The starting design is a 114-residue nanobody (VHH) that sets all three CDR loops against the strands and adjoining loops of its target, a bacterial FHA domain-containing protein. All structures here are model-generated, and every binding effect is predicted by scoring them, not measured.

Target sequence: MMDEGPLNEAQSVNAAKSSSRRIGRFVIEIMNGPEDGRIIECREFPITIGRASDNIVHLPYDHLISRHHATIEREGDSLTLTDLKSTNGTFFREHKVQGQVAIDLNKLLRVGATLLTVRLRSVKG

Starting nanobody: DVQLQESGGGLVQAGGSLRLSCAASGSISDFVRVGWWRQAPGKEREFVARIIDGIDTRLADSVKGRFTISIDSAENTLALQMNRLKPEDTAVYYCFARDQDEYWGQGTQVTVSS

The predicted pose of the binder on its target:
């Protein structure tokens, strides 16, 4: 994985020797800005997003993002993006989120000035 | 699953132009990240340009002002227009696409002679 930014994405492979790859892991990919291409592994839900350091997706360089901006929850195979009454809004596929919305993998979210996607880093069968 | 195929490479004199195209077996606009990387002999593969969801473009500093990346909706291809080519642009150029998985093309040779 190579990118224009200061990214070392190709080195994120964790060769855990535990069981075979049965279930993929959710990751957040940063799609623009100074951290373009950065992968954040998300091992539990909710995935919290914001400028404060207690967020799983911690975006300290984005000055348009709220401290606690949005969350992503999982219910079965569904993902729900919730806006936490952020100052500048949360957007999914260019539409402002009113409360919450169901989202798809590999589609753009925007929080503040940051574009994100949720990916499932799959284990190919 | 997804096949990417580059075309348009070749030999060109310094100062000349080439247009590379990358076709995908599916719709190119379905990929959230598409772009171009290149690899010169004996060097690491390096970033050239990318588009995020057809909206946000970024080019490497070494090619800004000379290269343009775009999606050609009529041809369903990712294009790289390369102008004012320099010998330093000589490399194999790879198309790259990502959705849930990463896909790379086999590459197309661009050779810029002085």
């Amino acid at each position: 994985m190579m990118d224009e930014g200061p990214l070392n994405e190709a080195q994120s492979v964790n060769a855990a020797k535990s069981s075979s790859r049965r279930i993929g892991r959710f990751v957040i990919e940063i799609m623009n800005g100074p951290e373009d291409g950065r992968i954040i592994e998300c091992r539990e839900f909710p995935i919290t997003i914001g400028r404060a350091s207690d967020n799983i997706v911690h975006l300290p360089y984005d000055h348009l993002i709220s401290r606690h901006h949005a969350t992503i929850e999982r219910e079965g195979d569904s993902l729900t993006l919730t806006d936490l009454k952020s100052t500048n809004g949360t957007f999914f596929r260019e539409h402002k989120v009113q409360g919450q919305v169901a989202i798809d993998l590999n589609k753009l979210l925007r929080v503040g000035a940051t574009l994100l996607t949720v990916r499932l880093r799959s284990v190919k069968g | 699953d997804v096949q990417l195929q580059e075309s348009g490479g070749g030999l060109v004199q310094a100062g000349g132009s080439l247009r590379l195209s990358c076709a995908a077996s599916g719709s190119i606009s379905d990929f959230v990240r598409v772009g171009w990387w290149r690899q010169a002999p004996g060097k690491e593969r390096e970033f050239v340009a990318r588009i995020i969801d057809g909206i946000d473009t970024r080019l490497a500093d070494s090619v800004k002002g000379r290269f343009t990346i775009s999606i050609d909706s009529a041809e369903n291809t990712l294009a790289l227009q390369m102008n004012r080519l320099k010998p330093e642009d000589t490399a194999v150029y790879y198309c790259f696409a990502r959705d849930q998985d990463e896909y790379w093309g086999q590459g197309t040779q661009v050779t810029v002679s002085s």

Numbering runs sequentially along each chain, not by an antibody scheme. Binder V32, I52 and D53 cover a largely nonpolar patch formed by target M31, L108 and T117. Beside it, binder arginines form salt bridges with two target acids: R33 with both E29 and D36, R50 and R58 with D36, and R98 with E29, although R98 also lies near the target's positively charged R119. In CDR3, Q100 hydrogen-bonds to the backbone of target L120, and D101 to target S122. Each step changes the reference, meaning the best design so far, which at first is this one.

Step 1 changes R to V at position 33, R to Y at position 98 and E to V at position 102. The variant is predicted to bind more weakly and is dropped. Both binder salt bridges to target E29 are removed, while binder E102 had no lasting contact. Lost charge pairing is a plausible cause, but the complex cannot be modelled reliably and no single change can be blamed.

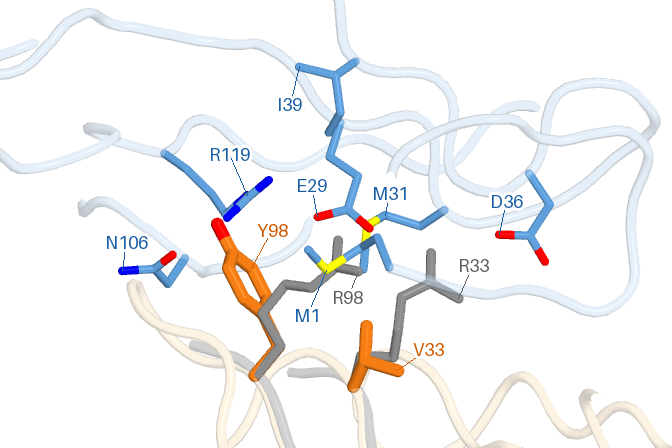
R to Y at position 98 and R to V at position 33, overlaid on the earlier pose near target E29, M31 and D36, with old side chains gray, new ones orange and target residues blue. The close-ups each come from a single predicted structure, whose polar contacts are dashed; the text follows the consensus of the predictions, so the two can differ.

Step 2 combines R to H at position 33, I to R at position 55 and E to L at position 102. The calculation disfavors the set. Histidine, shorter and mostly uncharged, is probably a poor substitute between target E29 and D36, and position 55 gains a charge where it brushed target L108. The variant's placement is too uncertain to confirm either explanation.

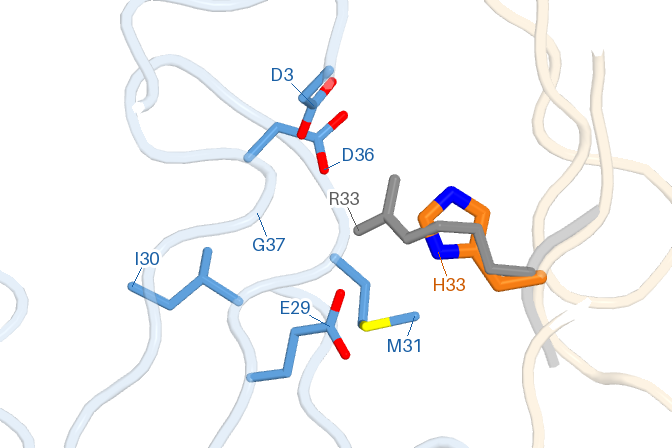
R to H at position 33, overlaid on the earlier pose near target E29, M31 and D36.

Step 3 changes Q to H at position 100, which is predicted to boost binding greatly. Histidine keeps the hydrogen bond to the backbone of target L120 and also rests against target A15. The nanobody shifts, bringing its D53 to target R93 and its V32 to target N106, while V32 and I52 leave target L108 and R50 loses target D36. The gain may owe as much to this repositioning as to the ring itself. H100 enters the reference.

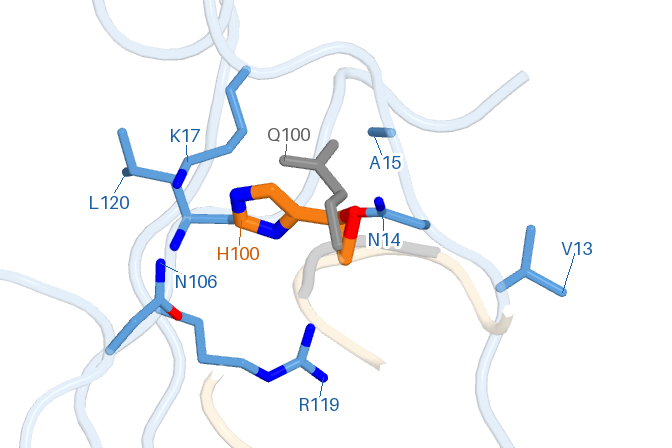
Q to H at position 100 near target A15 and L120, with the old binder overlaid on the new pose.

Step 4 changes S to G at position 29, R to Y at position 33 and F to I at position 96. Together they are predicted to be strongly deleterious. Of the three binder residues replaced, only R33 had steady contacts, and tyrosine cannot reproduce its salt bridges. No dependable pose emerges, so effects of the other two on the nanobody's own shape remain possible.

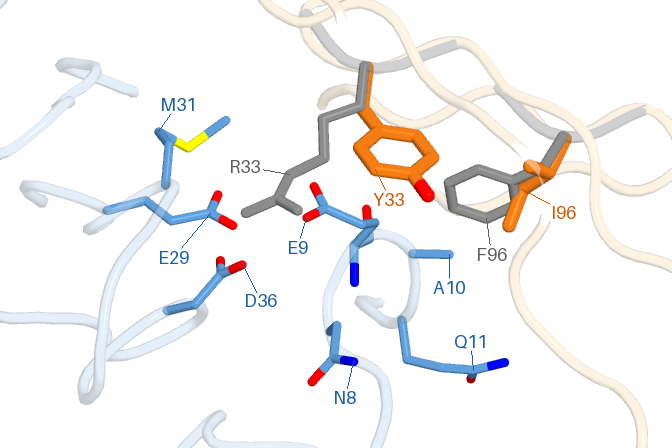
R to Y at position 33 and F to I at position 96, overlaid on the earlier pose near target E29, M31 and D36.

Step 5, I to L at position 52, is predicted to be beneficial. In CDR2, isoleucine lay against target M31 alone, whereas leucine reaches both M31 and L108. Moving the branch one carbon outward seems to suit this nonpolar patch. As the pose adjusts, binder I55 leaves target L108 and H100 loses its hydrogen bond to target L120. L52 is carried forward.

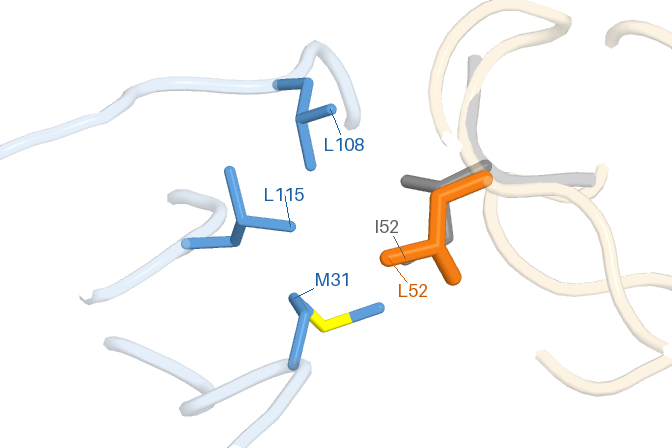
I to L at position 52, with target M31, L108 and L115.

Step 6, V to F at position 32, is predicted to be neutral. The ring keeps valine's contacts with target M31, N106 and T117 and adds K107 and L108. However, the nanobody moves, and its R33 loses both salt bridges while its R58 gains one with target D36. Gains and losses apparently cancel, and valine stays.

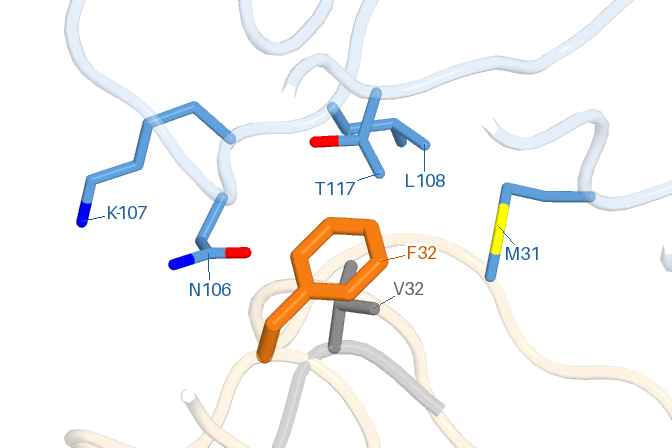
V to F at position 32, with target M31, N106, K107, L108 and T117.

Step 7 changes R to Y at position 33, D to Q at position 53 and H to L at position 100. This design is predicted to bind far more weakly. It gives up the charges that paired binder R33 with target E29 and D36, and binder D53 with target R93, along with the histidine lying against target R121. Without a trustworthy pose, the loss cannot be traced further.

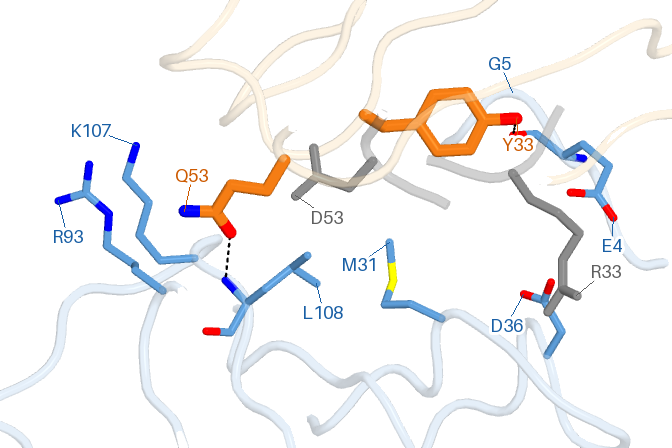
D to Q at position 53 and R to Y at position 33, with target M31, D36, R93 and L108.

Step 8 changes R to M at position 33 and is predicted to diminish binding sharply. Arginine bridged target E29 and D36 and leaned on M31, whereas methionine only grazes M31. In the shifted pose, binder V32 also leaves target M31 and H100 leaves target R121. A salt bridge gained between binder R58 and target D36 evidently does not make up for this.

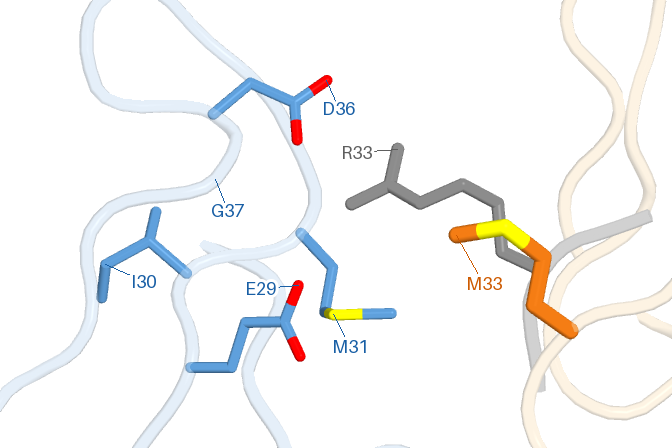
R to M at position 33, with target E29, M31 and D36.

Step 9 combines R to M at position 33, D to N at position 99 and H to Q at position 100. The result is predicted to bind more tightly and becomes the reference. Binder M33 still only grazes target M31. Binder D99 had skimmed target R119, but N99 settles against target N106, and the restored Q100 meets target L120 and S122 in place of R121. The pose shifts, with binder I55 regaining target L108 and R58 pairing with target D36.

Since M33 alone was strongly disfavored, the CDR3 changes appear to compensate for it, though their shares cannot be separated. The cost of losing a salt bridge can depend on the rest of the interface.

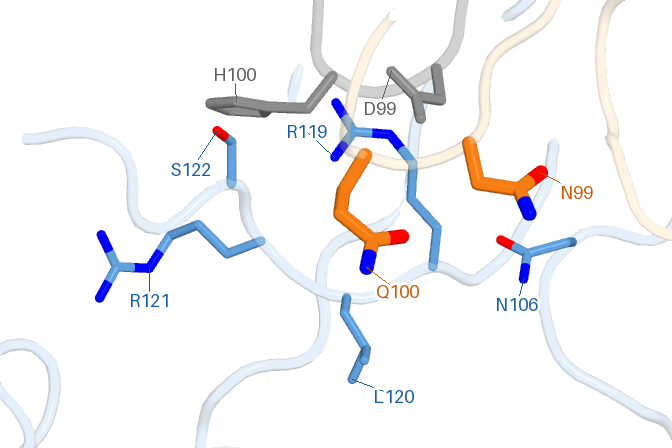
H to Q at position 100 and D to N at position 99, with target N106, R119, L120 and S122.

Step 10, D to S at position 30, leaves predicted binding about the same and is not kept. Either side chain makes only glancing contact with target N106, so the charge at this CDR1 position seems to matter little.

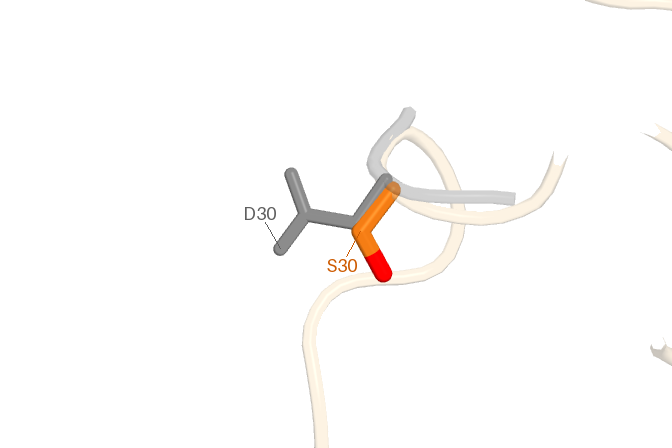
D to S at position 30, with no target residue close enough to draw.

Step 11 changes I to R at position 55, which the calculation strongly disfavors. Isoleucine nestled against target R93, E94 and L108, and arginine retains only E94, without forming a salt bridge. Binder D53 also loses its backbone hydrogen bond and packing with target R93. A long cation beside R93 probably unsettles this part of the CDR2 interface.

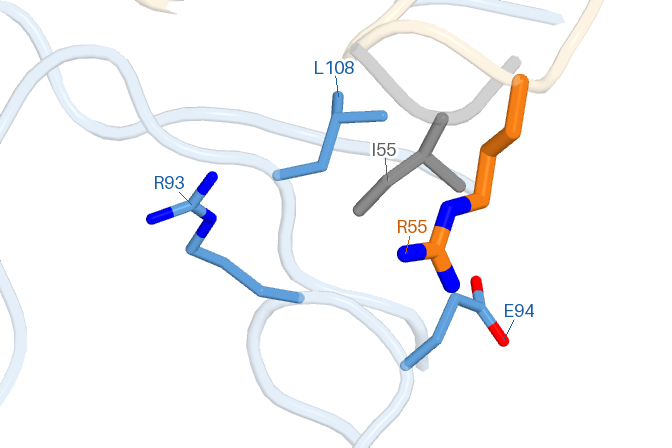
I to R at position 55, with target R93, E94 and L108.

Step 12 changes F to Q at position 31, and the variant is predicted to bind much more weakly. Direct contacts explain little, since phenylalanine hardly reached target N106 and glutamine has no stable partner. The pose moves and binder V32 loses target M31, which suggests that the ring helps hold CDR1 in shape.

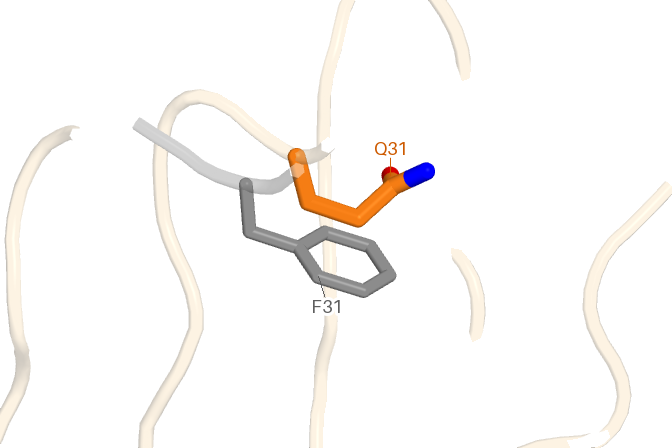
F to Q at position 31, with no target residue near enough to show.

Step 13, S to D at position 29, is predicted to be neutral, so serine remains. Both residues hydrogen-bond to target K107 through their backbone, which may be why the side chain makes little difference. The added acid forms no salt bridge with that lysine.

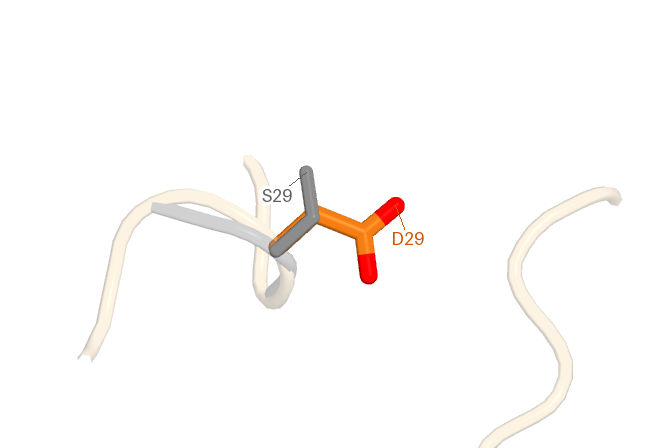
S to D at position 29, with no target residue within drawing range.

Step 14 changes D to W at position 53 and is predicted to be highly deleterious. Aspartate made a salt bridge and a backbone hydrogen bond with target R93, plus a hydrogen bond to the backbone of target L108. Tryptophan keeps only the packing against target K107 and L108, and neighboring binder L52 and I55 lose contacts too. Bulk seems a poor exchange for that polar network, even though binder R50 regains target D36.

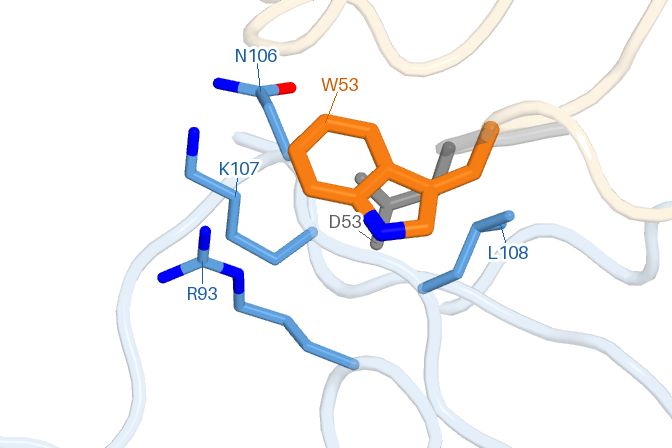
D to W at position 53, with target R93, K107 and L108.

Step 15, D to Q at position 53, is predicted to diminish binding greatly. Glutamine preserves the hydrogen bond to the backbone of target L108 but loses target R93, as does binder I55 in the shifted pose. Hydrogen bonding alone thus appears insufficient, pointing to aspartate's charge and short reach.

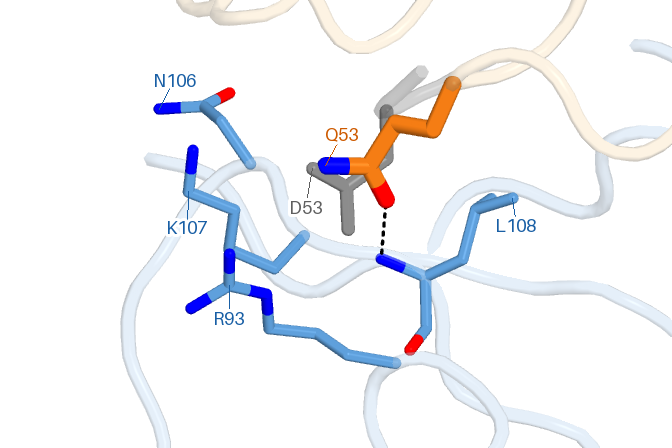
D to Q at position 53, with target R93, K107 and L108.

Step 16 changes Q to K at position 100. The calculation strongly disfavors it. Glutamine fitted against target L120 and S122, while lysine only skims R119 and S122. Repulsion is a likely reason, because this stretch of the target carries both R119 and R121.

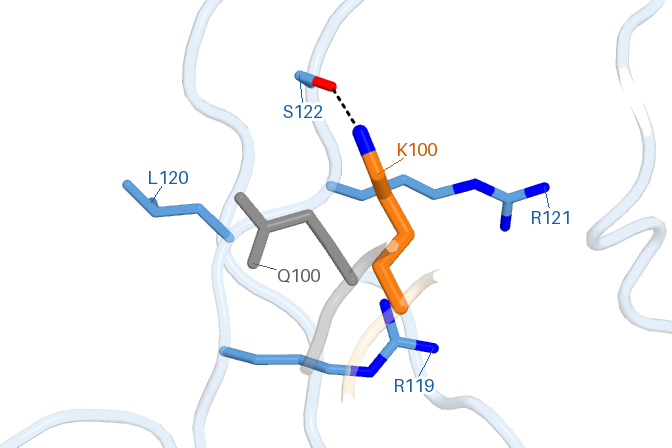
Q to K at position 100, with target R119, L120, R121 and S122.

Step 17 changes D to G at position 53, giving a design predicted to bind more weakly. Glycine loses target R93 and keeps just a faint contact with L108. The penalty is smaller than for tryptophan or glutamine, perhaps because all three forfeit the salt bridge but glycine adds no bulk to accommodate.

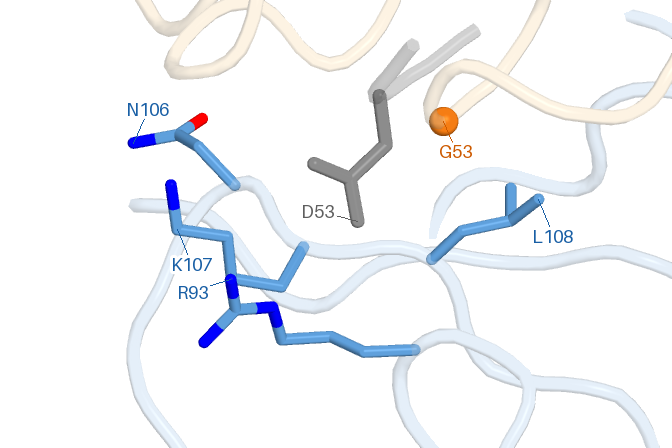
D to G at position 53, with target R93, K107 and L108.

Step 18, Q to N at position 100, is predicted to leave binding essentially unchanged. The shorter amide hydrogen-bonds to target R119 and the L120 backbone, and lies against R119 and R121 instead of L120 and S122. This looks like an even trade, and the reference keeps glutamine.

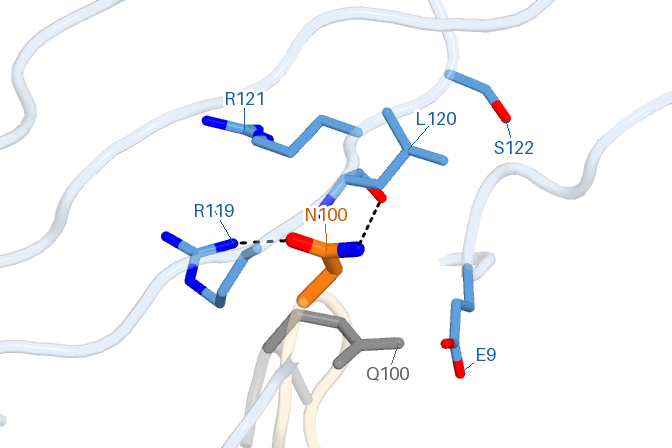
Q to N at position 100, with target R119, L120, R121 and S122.

Step 19 changes I to T at position 55, R to S at position 98 and D to H at position 101. The combination is predicted to be strongly deleterious. It shrinks the side chain lying against target R93, E94 and L108 and removes the remaining salt bridge to target E29, while binder D101 had only marginal contacts. Either of the first two losses could matter, but the model finds no convincing placement.

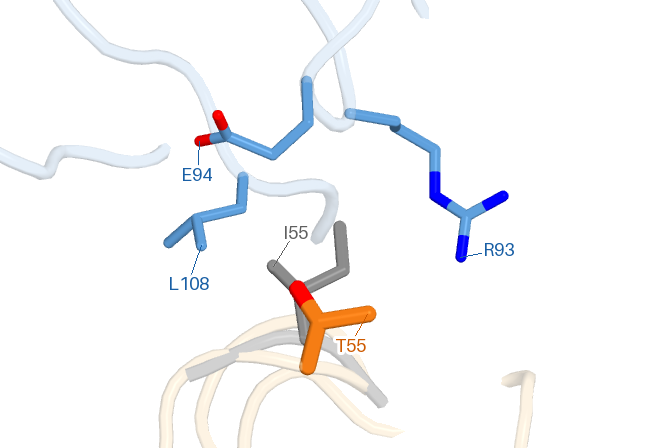
I to T at position 55, overlaid on the earlier pose near target R93, E94 and L108.

The best design overall is the reference from step 9, which has a confidently modelled interface and is predicted to bind far more tightly than the start. It carries R to M at position 33, I to L at position 52 and D to N at position 99, with position 100 back at its original glutamine.

Final nanobody: DVQLQESGGGLVQAGGSLRLSCAASGSISDFVMVGWWRQAPGKEREFVARILDGIDTRLADSVKGRFTISIDSAENTLALQMNRLKPEDTAVYYCFARNQDEYWGQGTQVTVSS

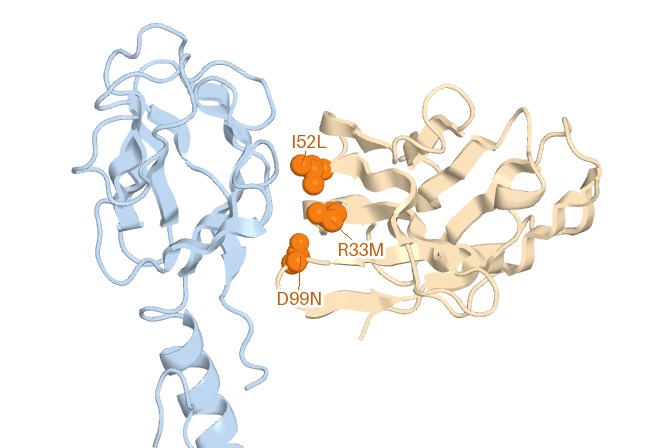
The whole final complex, with the target pale blue, the binder pale orange and side chains that differ from the start as orange spheres.

Against this target, the predictions favor a binder anchored by CDR2: leucine at 52 across target M31 and L108, aspartate at 53 paired with target R93, and a nonpolar isoleucine at 55 alongside. In CDR1 they favor keeping phenylalanine at 31 and a hydrophobic residue at 32, where valine suffices, while positions 29 and 30 tolerate the changes tried. In the best model, binder R58 and R98 pair with target D36 and E29, N99 rests on target N106, and position 100 suits an uncharged polar side chain.

The calculations disfavor a positive charge at 55 or 100, both near target arginines, and every replacement tried for binder D53. They also disfavor giving up binder R33, except when methionine arrives together with N99 and Q100, so those three residues are best treated as a set.